Mutating a minibinder against a Rhodobacterales cupin

A tyrosine on one of the target's strands offered a broad ring for packing and a hydroxyl for hydrogen bonding, in a site that mixed nonpolar patches with acidic side chains. The target was a cupin domain-containing protein from Rhodobacterales, possibly just one domain of it, and the binder was an 83-residue miniprotein. All structures and binding effects here were computed, so however plausible, they remain unmeasured predictions.

Target sequence: MKFIKSGQAPRDPATGDLYVMGDIGAALLAGAPDTGQLDIYMVDFAAGARNRVHVHKNDQVLIGASGRGIVADATGERVMEPGDVAVIPAGHPHWHGATADSAFSHIAISTPGDEITIVDGDDRGAWGALPEGSDT

Starting binder: SALALLSPEALKTFQENAAFIRRKIIHMGIEPESFDEVAEIFRLLSEGGDEGLAEVKARYADQLSDERIDRLAEFAKRPTPPF

The two are predicted to dock like this:
């Protein structure tokens, strides 16, 4: 058994095209070599920070840890608080981040071999061109 | 330097993920002295094929098992952002 206190895990700033909308960082909580099946991070967002609309190759689970955040898809935005859970299926376009007035942190759980694709939208919003009548 | 030896695709990947790549290397048990060393480990594992893998294993044999370096190589080929 390996026991990890989240407050002791080092934080790194998140850089790259996905993280250009505010101050975002993460601390590695679990992964290889300690587990071959799970990748787990504590993710933090400064107030108003968010990631871009993207898809994962693998399923992802988010669990609210502190403050107040937003998880959004084509059907709308949802406020996320400590203990709330978002299950994001592989291939599902979404974004998440902090509310404008609160910092936010969440646990992110995924599996090894994931890949992220940023879904560039047009001027119609964050979701790009969805098929007419498509709704989930 | 090691950055100059990366392919254009690998250089972009490294620049976007450098802190997470460094963190994973440290988590495996290597203590790099510079980002140039981080970039060299990444280059050898992501673009160096069997020869690159063998070089990292030889260089860090007193710090890491071959099994841990194999797992680091799998990560280096696809350094996924954590979220």
């Amino acid at each position: 058994m390996k026991f990890i206190k989240s407050g002791q895990a080092p934080r790194d700033p998140a850089t790259g095209d996905l993280y250009v909308m505010g101050d975002i960082g993460a601390a590695l909580l679990a992964g290889a070599p300690d587990t071959g099946q799970l990748d787990i991070y504590m993710v933090d967002f400064a107030a108003g920070a968010r990631n871009r609309v993207h898809v994962h190759k693998n399923d992802q689970v988010l669990i609210g840890a502190s403050g107040r955040g937003i998880v959004a898809d084509a059907t709308g935005e949802r406020v996320m608080e400590p203990g709330d859970v978002a299950v994001i299926p592989a291939g599902h376009p979404h974004w998440h981040g902090a509310t404008a007035d609160s910092a936010f942190s969440h646990i992110a759980i995924s599996t090894p071999g994931d890949e992220i694709t940023i879904v560039d939208g047009d001027d119609r919003g964050a979701w790009g061109a969805l098929p007419e009548g498509s709704d989930t | 330097s090691a950055l100059a030896l990366l392919s254009p695709e690998a250089l972009k990947t490294f620049q976007e993920n450098a802190a997470f790549i460094r963190r994973k290397i440290i988590h495996m048990g290597i203590e790099p002295e510079s980002f140039d060393e981080v970039a060299e480990i990444f280059r050898l594992l992501s673009e160096g094929g069997d020869e690159g893998l063998a070089e990292v294993k030889a260089r860090y044999a007193d710090q890491l098992s071959d099994e841990r370096i194999d797992r680091l190589a799998e990560f280096a080929k696809r350094p996924t952002p954590p979220f």

At the start, the binder's first helix lay along target D12, A14, A26 and L28, its fourth helix touched target A32 and P33, and its tail rested on target Y19, I116 and that tyrosine, Y41. Each candidate was built on and compared with the reference, the best design so far. Residues belong to the binder unless marked as the target's.

1. The predicted affinity conferred by K24Q/P81E trailed far behind that of the reference. K24 in the first helix had only grazed the target, while P81 in the tail had rested against target Y19 and I116. Glutamate may have loosened the tail and put charge on a nonpolar patch, but the candidate could not be placed reliably.

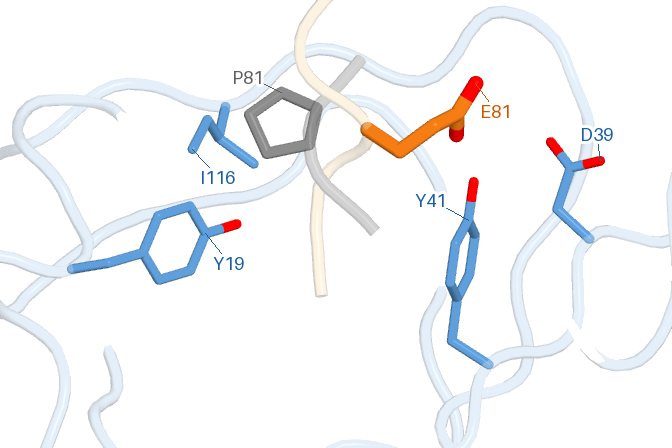
P81E near target Y19, D39, Y41 and I116, with the old side chain gray, the new one orange and target residues blue. The close-ups each come from a single predicted structure, whose polar contacts are dashed; a bond that most other predictions lack is treated as absent in the text.

2. E16L/A19L/P81A likely made a much poorer binder than the reference. In the first helix, E16 had lain against target G16 and A19 against target D12. Leucines may have suited this polar loop badly, and the tail again lost a proline, but the binding mode was too uncertain to tell.

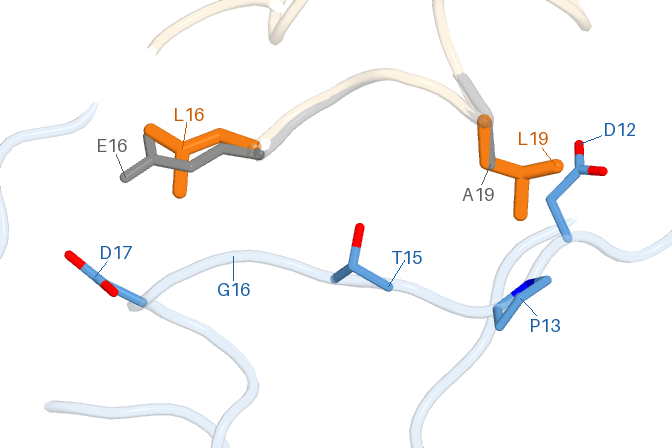
E16L/A19L laid onto the earlier design's pose, near target D12, T15, G16 and D17.

3. The R71E/F83R variant was thought to leave the binder far less able to bind, with no dependable placement. R71 in the fourth helix had touched target A32. The terminal F83 had nestled among target A14, Y19, A26 and V43, nonpolar surroundings that would probably compensate a charged arginine poorly.

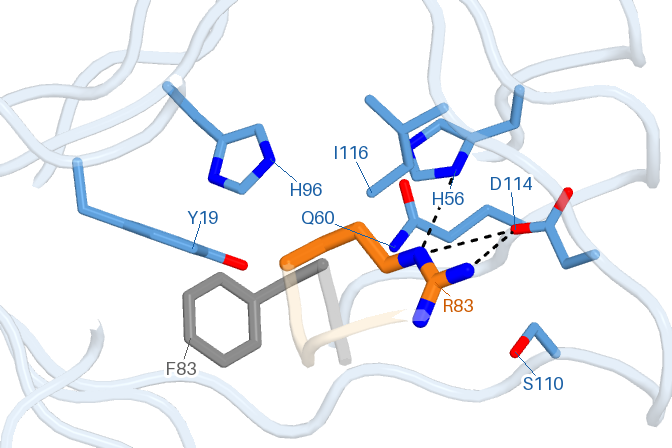
F83R near target Y19, H56, Q60 and H96.

4. With R23V/M28Y/R68L in place, the reference was predicted to remain much the better binder. Valine could not reproduce the salt bridge from R23, in the first helix, to target D12. M28 and R68 had both leaned on target P33, and with the complex unresolved, no single mutation could be blamed.

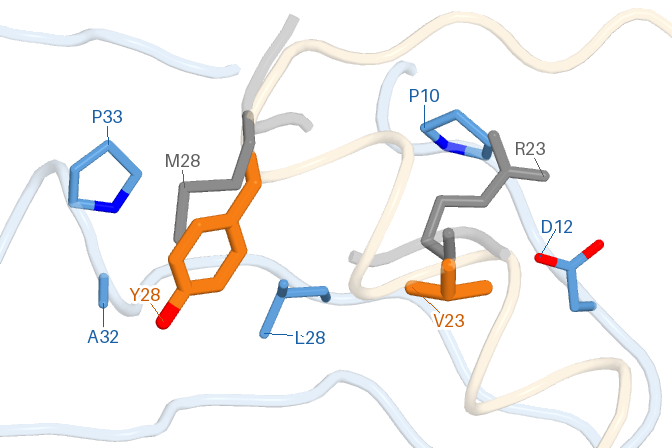
R23V/M28Y near target P10, D12, L28, A32 and P33.

5. Under I69V/R78H, the modelled interface became stronger, and this candidate became the reference. Position 69 in the fourth helix made no lasting target contact with either side chain. In the tail, H78 still lay against target E115 but lacked arginine's salt bridge, and P81 lost touch with target Y19. These contacts did not explain the gain.

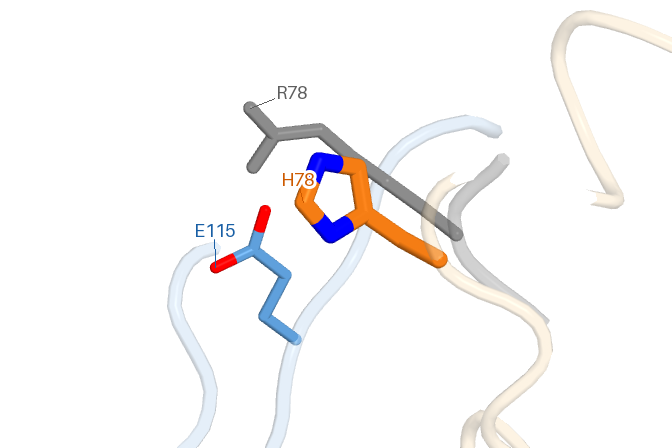
R78H beside target E115.

6. The affinity expected from K24A/R68Y fell far short of the reference's. In the new reference, K24 formed a salt bridge with target D39, which alanine could not keep. Tyrosine also put a bulky ring at a position facing target P33. Either could have mattered, as no trustworthy arrangement emerged.

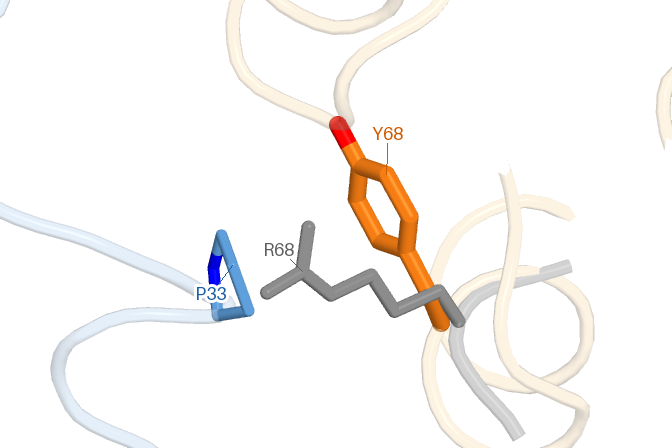
R68Y laid onto the earlier design's pose, beside target P33.

7. R23P/M28L/R68N likely gave a poorer binder than the reference. P23 kept contact with target L28 but lost target P10 and the salt bridge to target D12, and proline tends to disrupt a helix. Leucine preserved methionine's contacts, while N68 only brushed target P33. R22 took over the pairing with target D12, perhaps softening the loss.

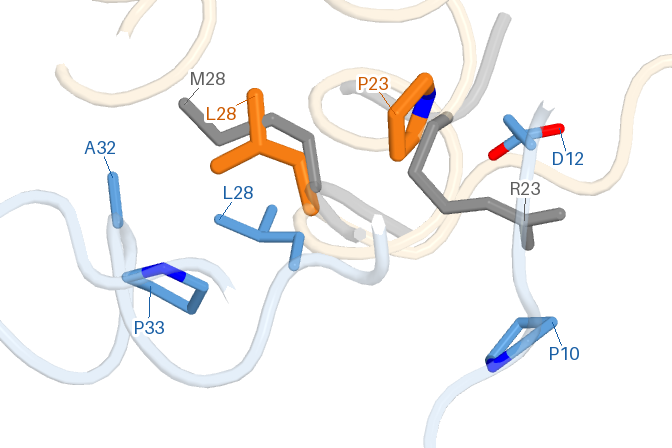
R23P/M28L near target P10, D12, L28, A32 and P33.

8. The E16R/P82V variant was predicted to be far less able to bind, and its position was uncertain. Arginine might have been expected to suit the nearby target D17. However, P82 had lain against target Y41 with its backbone hydrogen-bonded to target Q60, a fit that may have depended on proline's rigidity.

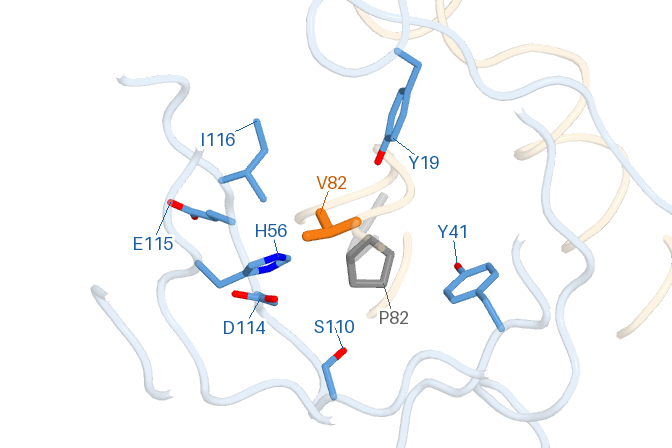
P82V near target Y19, Y41, S110 and D114.

9. With R23H/K24A/F83Y, the reference stayed far ahead in predicted binding. The mutations removed the arginine and lysine that had paired with target D12 and D39, and added a hydroxyl to the ring lying among target Y19, A26, Y41 and V43. Lacking a credible complex, this candidate said little about tyrosine alone.

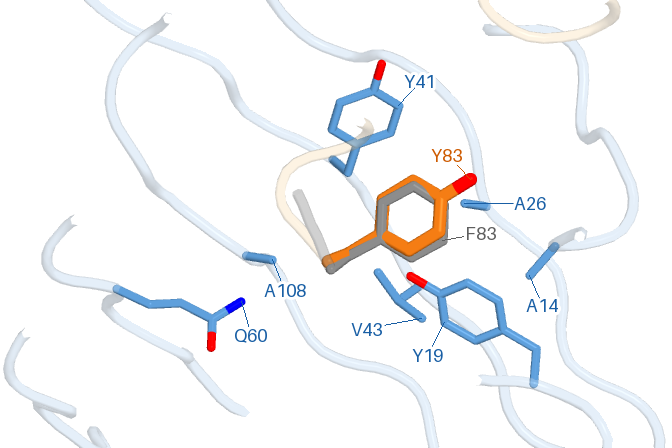
F83Y near target Y19, A26, Y41 and V43.

10. Under E16R/T80S, the predicted interface became much weaker, with no settled binding mode. T80 in the tail had no persistent target contact in the reference. Suspicion therefore fell on arginine at 16, which may have fitted poorly against target G16 despite its complementary charge, although serine could have altered the tail.

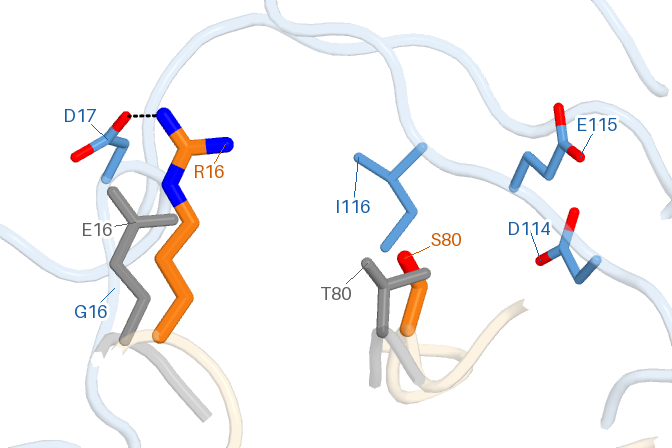
E16R/T80S near target G16, D17, D114 and E115.

11. The computed affinity conferred by E16D/K24R exceeded that of the reference, and both mutations were kept. D16 made the same contacts as glutamate. R24 retained the salt bridge to target D39, hydrogen-bonded to target Y41 and lay against target L28, while F20 shifted from target Y41 onto target D12, A14 and A26. Arginine's broad, hydrogen-bonding tip was a plausible cause, though never tested alone.

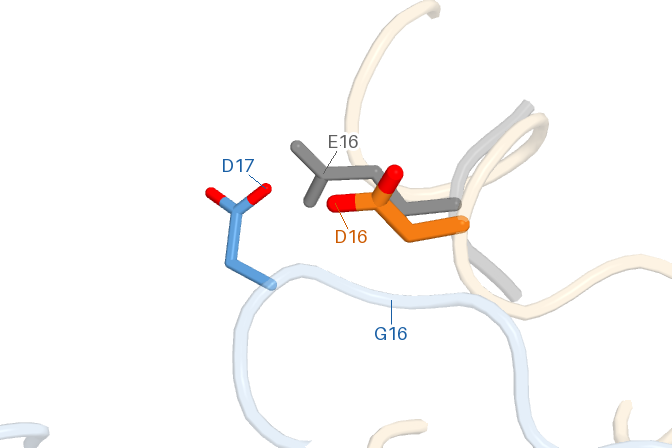
E16D beside target G16 and D17.

12. K12R/F20Y/P82Q likely produced a much poorer binder than the reference. In the first helix, R12 lost lysine's salt bridge to target D17, and Y20 left phenylalanine's patch to hydrogen-bond with target Y41. Q82 bonded to the backbone of target I116 but gave up target Y41, S110 and Q60. The new polar bonds apparently could not repay these losses.

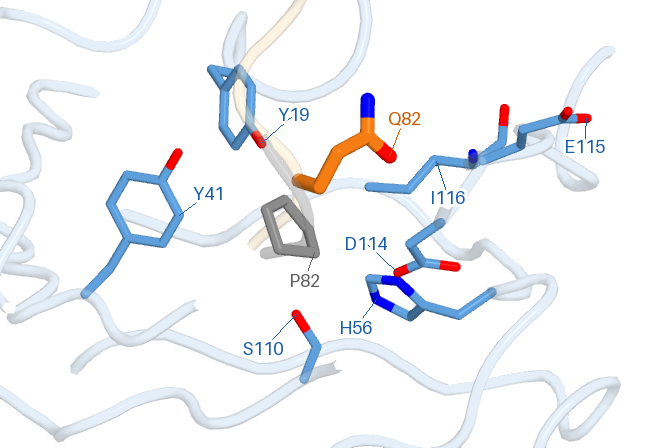
P82Q near target Y41, S110, D114 and I116.

13. The F20R/H27R/F83H variant was thought to bind far less well and could not be positioned with confidence. Both phenylalanines had covered largely nonpolar surface around target A26, which polar replacements would probably suit poorly. H27 in the first helix had touched target L28 and hydrogen-bonded to target D34, so that fit was also at risk.

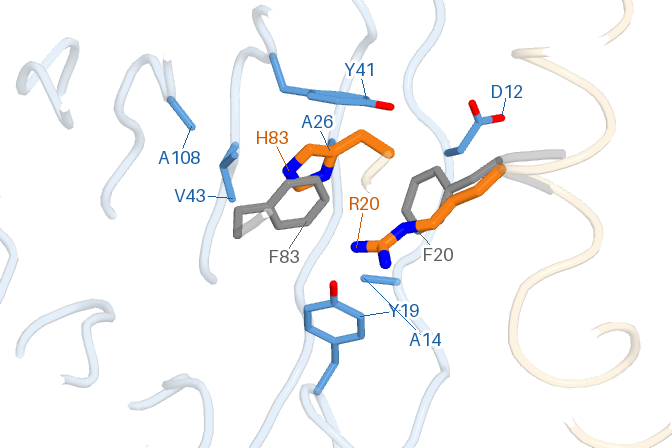
F83H/F20R laid onto the earlier design's pose, near target A14, Y19, A26 and V43.

14. With F20W/R24M, the reference was expected to be the better binder by a wide margin. The larger W20 exchanged target A14 for target Y41. M24 merely skimmed target L28 and could form neither the salt bridge to target D39 nor the hydrogen bond to target Y41, suggesting that length alone could not replace arginine.

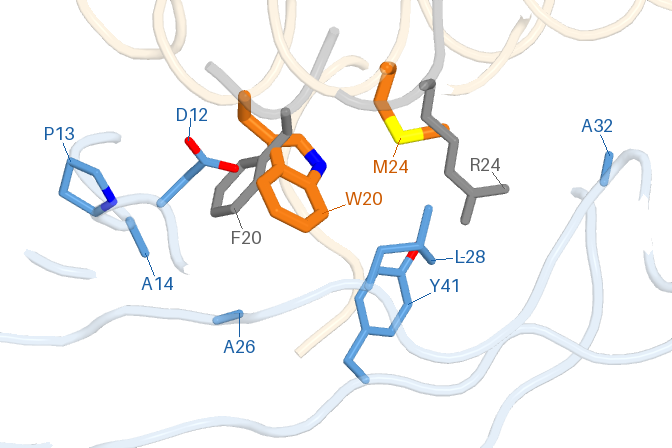
F20W/R24M near target A14, A26, L28 and Y41.

15. Under R24N/I41V, the modelled interface became much weaker. The short, neutral N24 lost target D39 and L28 and scarcely reached target Y41. Position 41 in the second helix had no sustained target contact before or after, so losing arginine was the likelier cause, though an effect on the binder's fold remained possible.

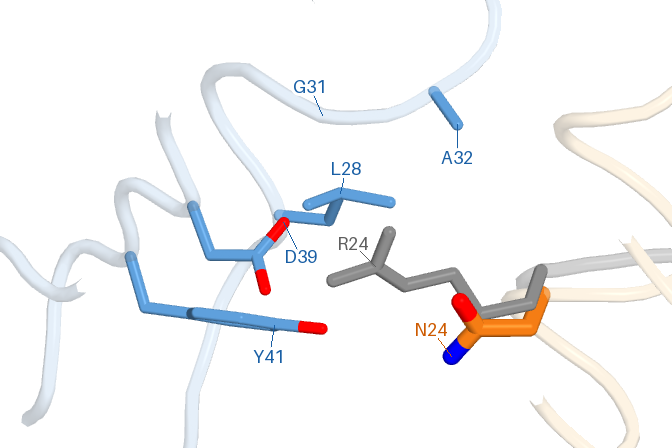
R24N near target L28, D39 and Y41.

16. The predicted affinity from R24Q/R71A/H78K lagged far behind the reference's. Q24 lost the bonds to target D39 and Y41, A71 no longer reached target A32, and K78 touched target E115 without the hydrogen bond histidine had by then formed. The result again fitted a need for positive charge at 24, without isolating it.

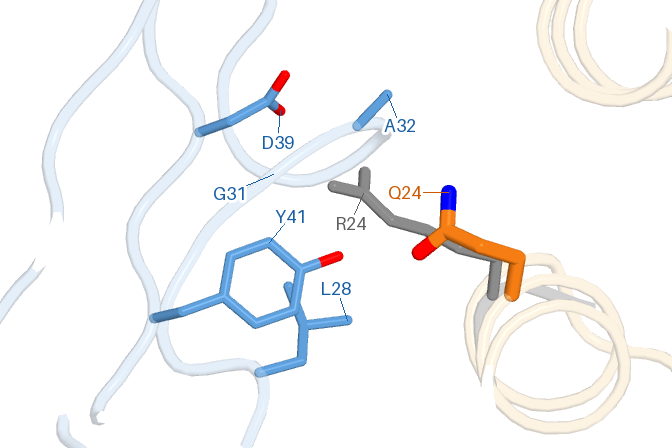
R24Q near target L28, D39 and Y41.

17. A18K/M28N/R71N likely made a better binder than the reference, and replaced it. Position 18 in the first helix stayed clear of the target, and N71 kept arginine's contact with target A32. N28 traded methionine's packing for a hydrogen bond to the backbone of target A32, while H27 gained one to that of target G31. Pairing with this loop's backbone may have helped.

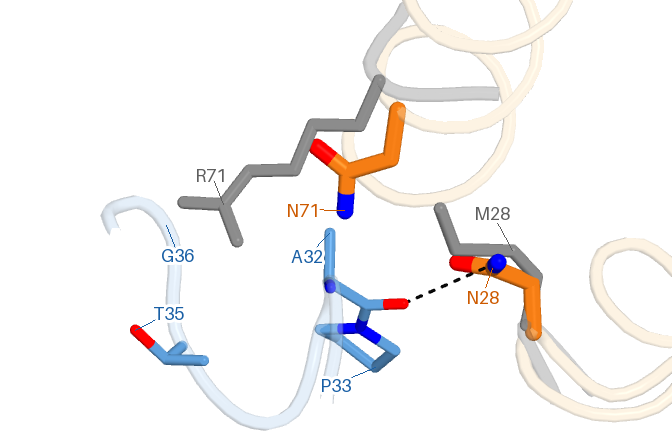
R71N/M28N near target A32 and P33.

18. The H27Q/P81L variant was predicted to leave the binder less able to bind. Q27 kept target L28 and D34 but missed histidine's bond to the backbone of target G31. L81 lay against target Y41 as proline had, yet F83 lost that tyrosine. The missing bond or a looser tail could each have contributed.

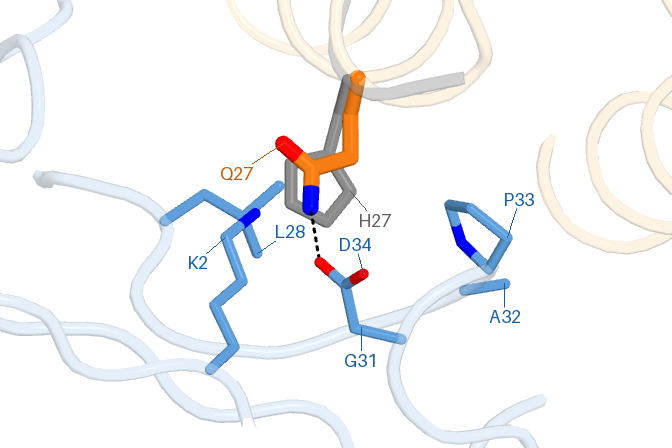
H27Q near target L28, G31 and D34.

19. With A19D/I30L, the reference was outperformed in predicted binding, and both mutations were kept. Loop position 30 had no regular target contact either way. D19 added contact with target P13 but set a negative charge near target D12, and a backbone hydrogen bond between D16 and target G16 disappeared. The contacts left the gain largely unexplained.

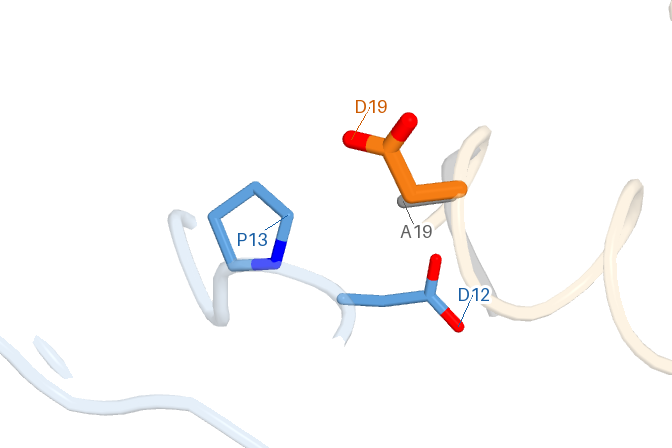
A19D beside target D12 and P13.

Candidate 19 was the best overall and was predicted to bind far better than the start, with a confidently modelled interface. It carried E16D, A18K, A19D, K24R, M28N, I30L, I69V, R71N and R78H.

Final binder: SALALLSPEALKTFQDNKDFIRRRIIHNGLEPESFDEVAEIFRLLSEGGDEGLAEVKARYADQLSDERVDNLAEFAKHPTPPF

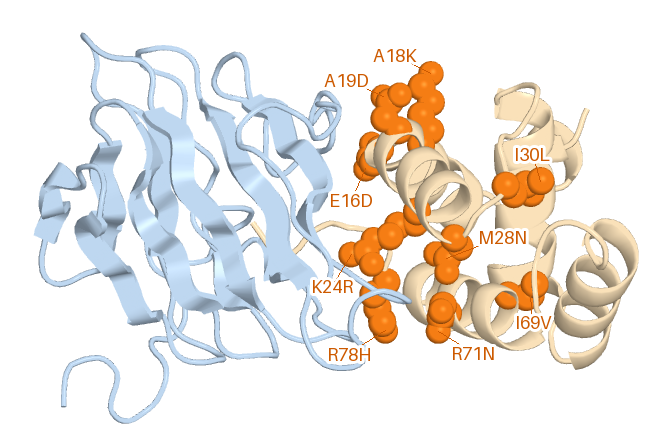
The final complex, with the target pale blue, the binder pale orange and side chains that differ from the start as orange spheres.

The predictions favored a first helix with positive side chains facing the target's aspartates: K12 for target D17, R23 for target D12 and, most clearly, R24 for target D39, where it also reached target Y41. They favored phenylalanine at 20 against target D12 and A14, and histidine at 27 bonding to target G31 and D34. Asparagines at 28 and 71 were accepted near target A32, although the hydrogen bond from N28 did not persist in the final model.

In the tail, the predictions favored H78 beside target E115, prolines at 81 and 82 against target Y41, and F83 among target Y19, A26, Y41 and V43. Candidates fared worse with neutral residues at 24, replacements for R23 or either proline, or more polar or larger side chains in place of the phenylalanines. Charge matching alone was a poor guide, since aspartates at 16 and 19 were accepted beside target acids while both candidates with R16 fell far behind. Because mutations always came in groups, each of these preferences remained an inference.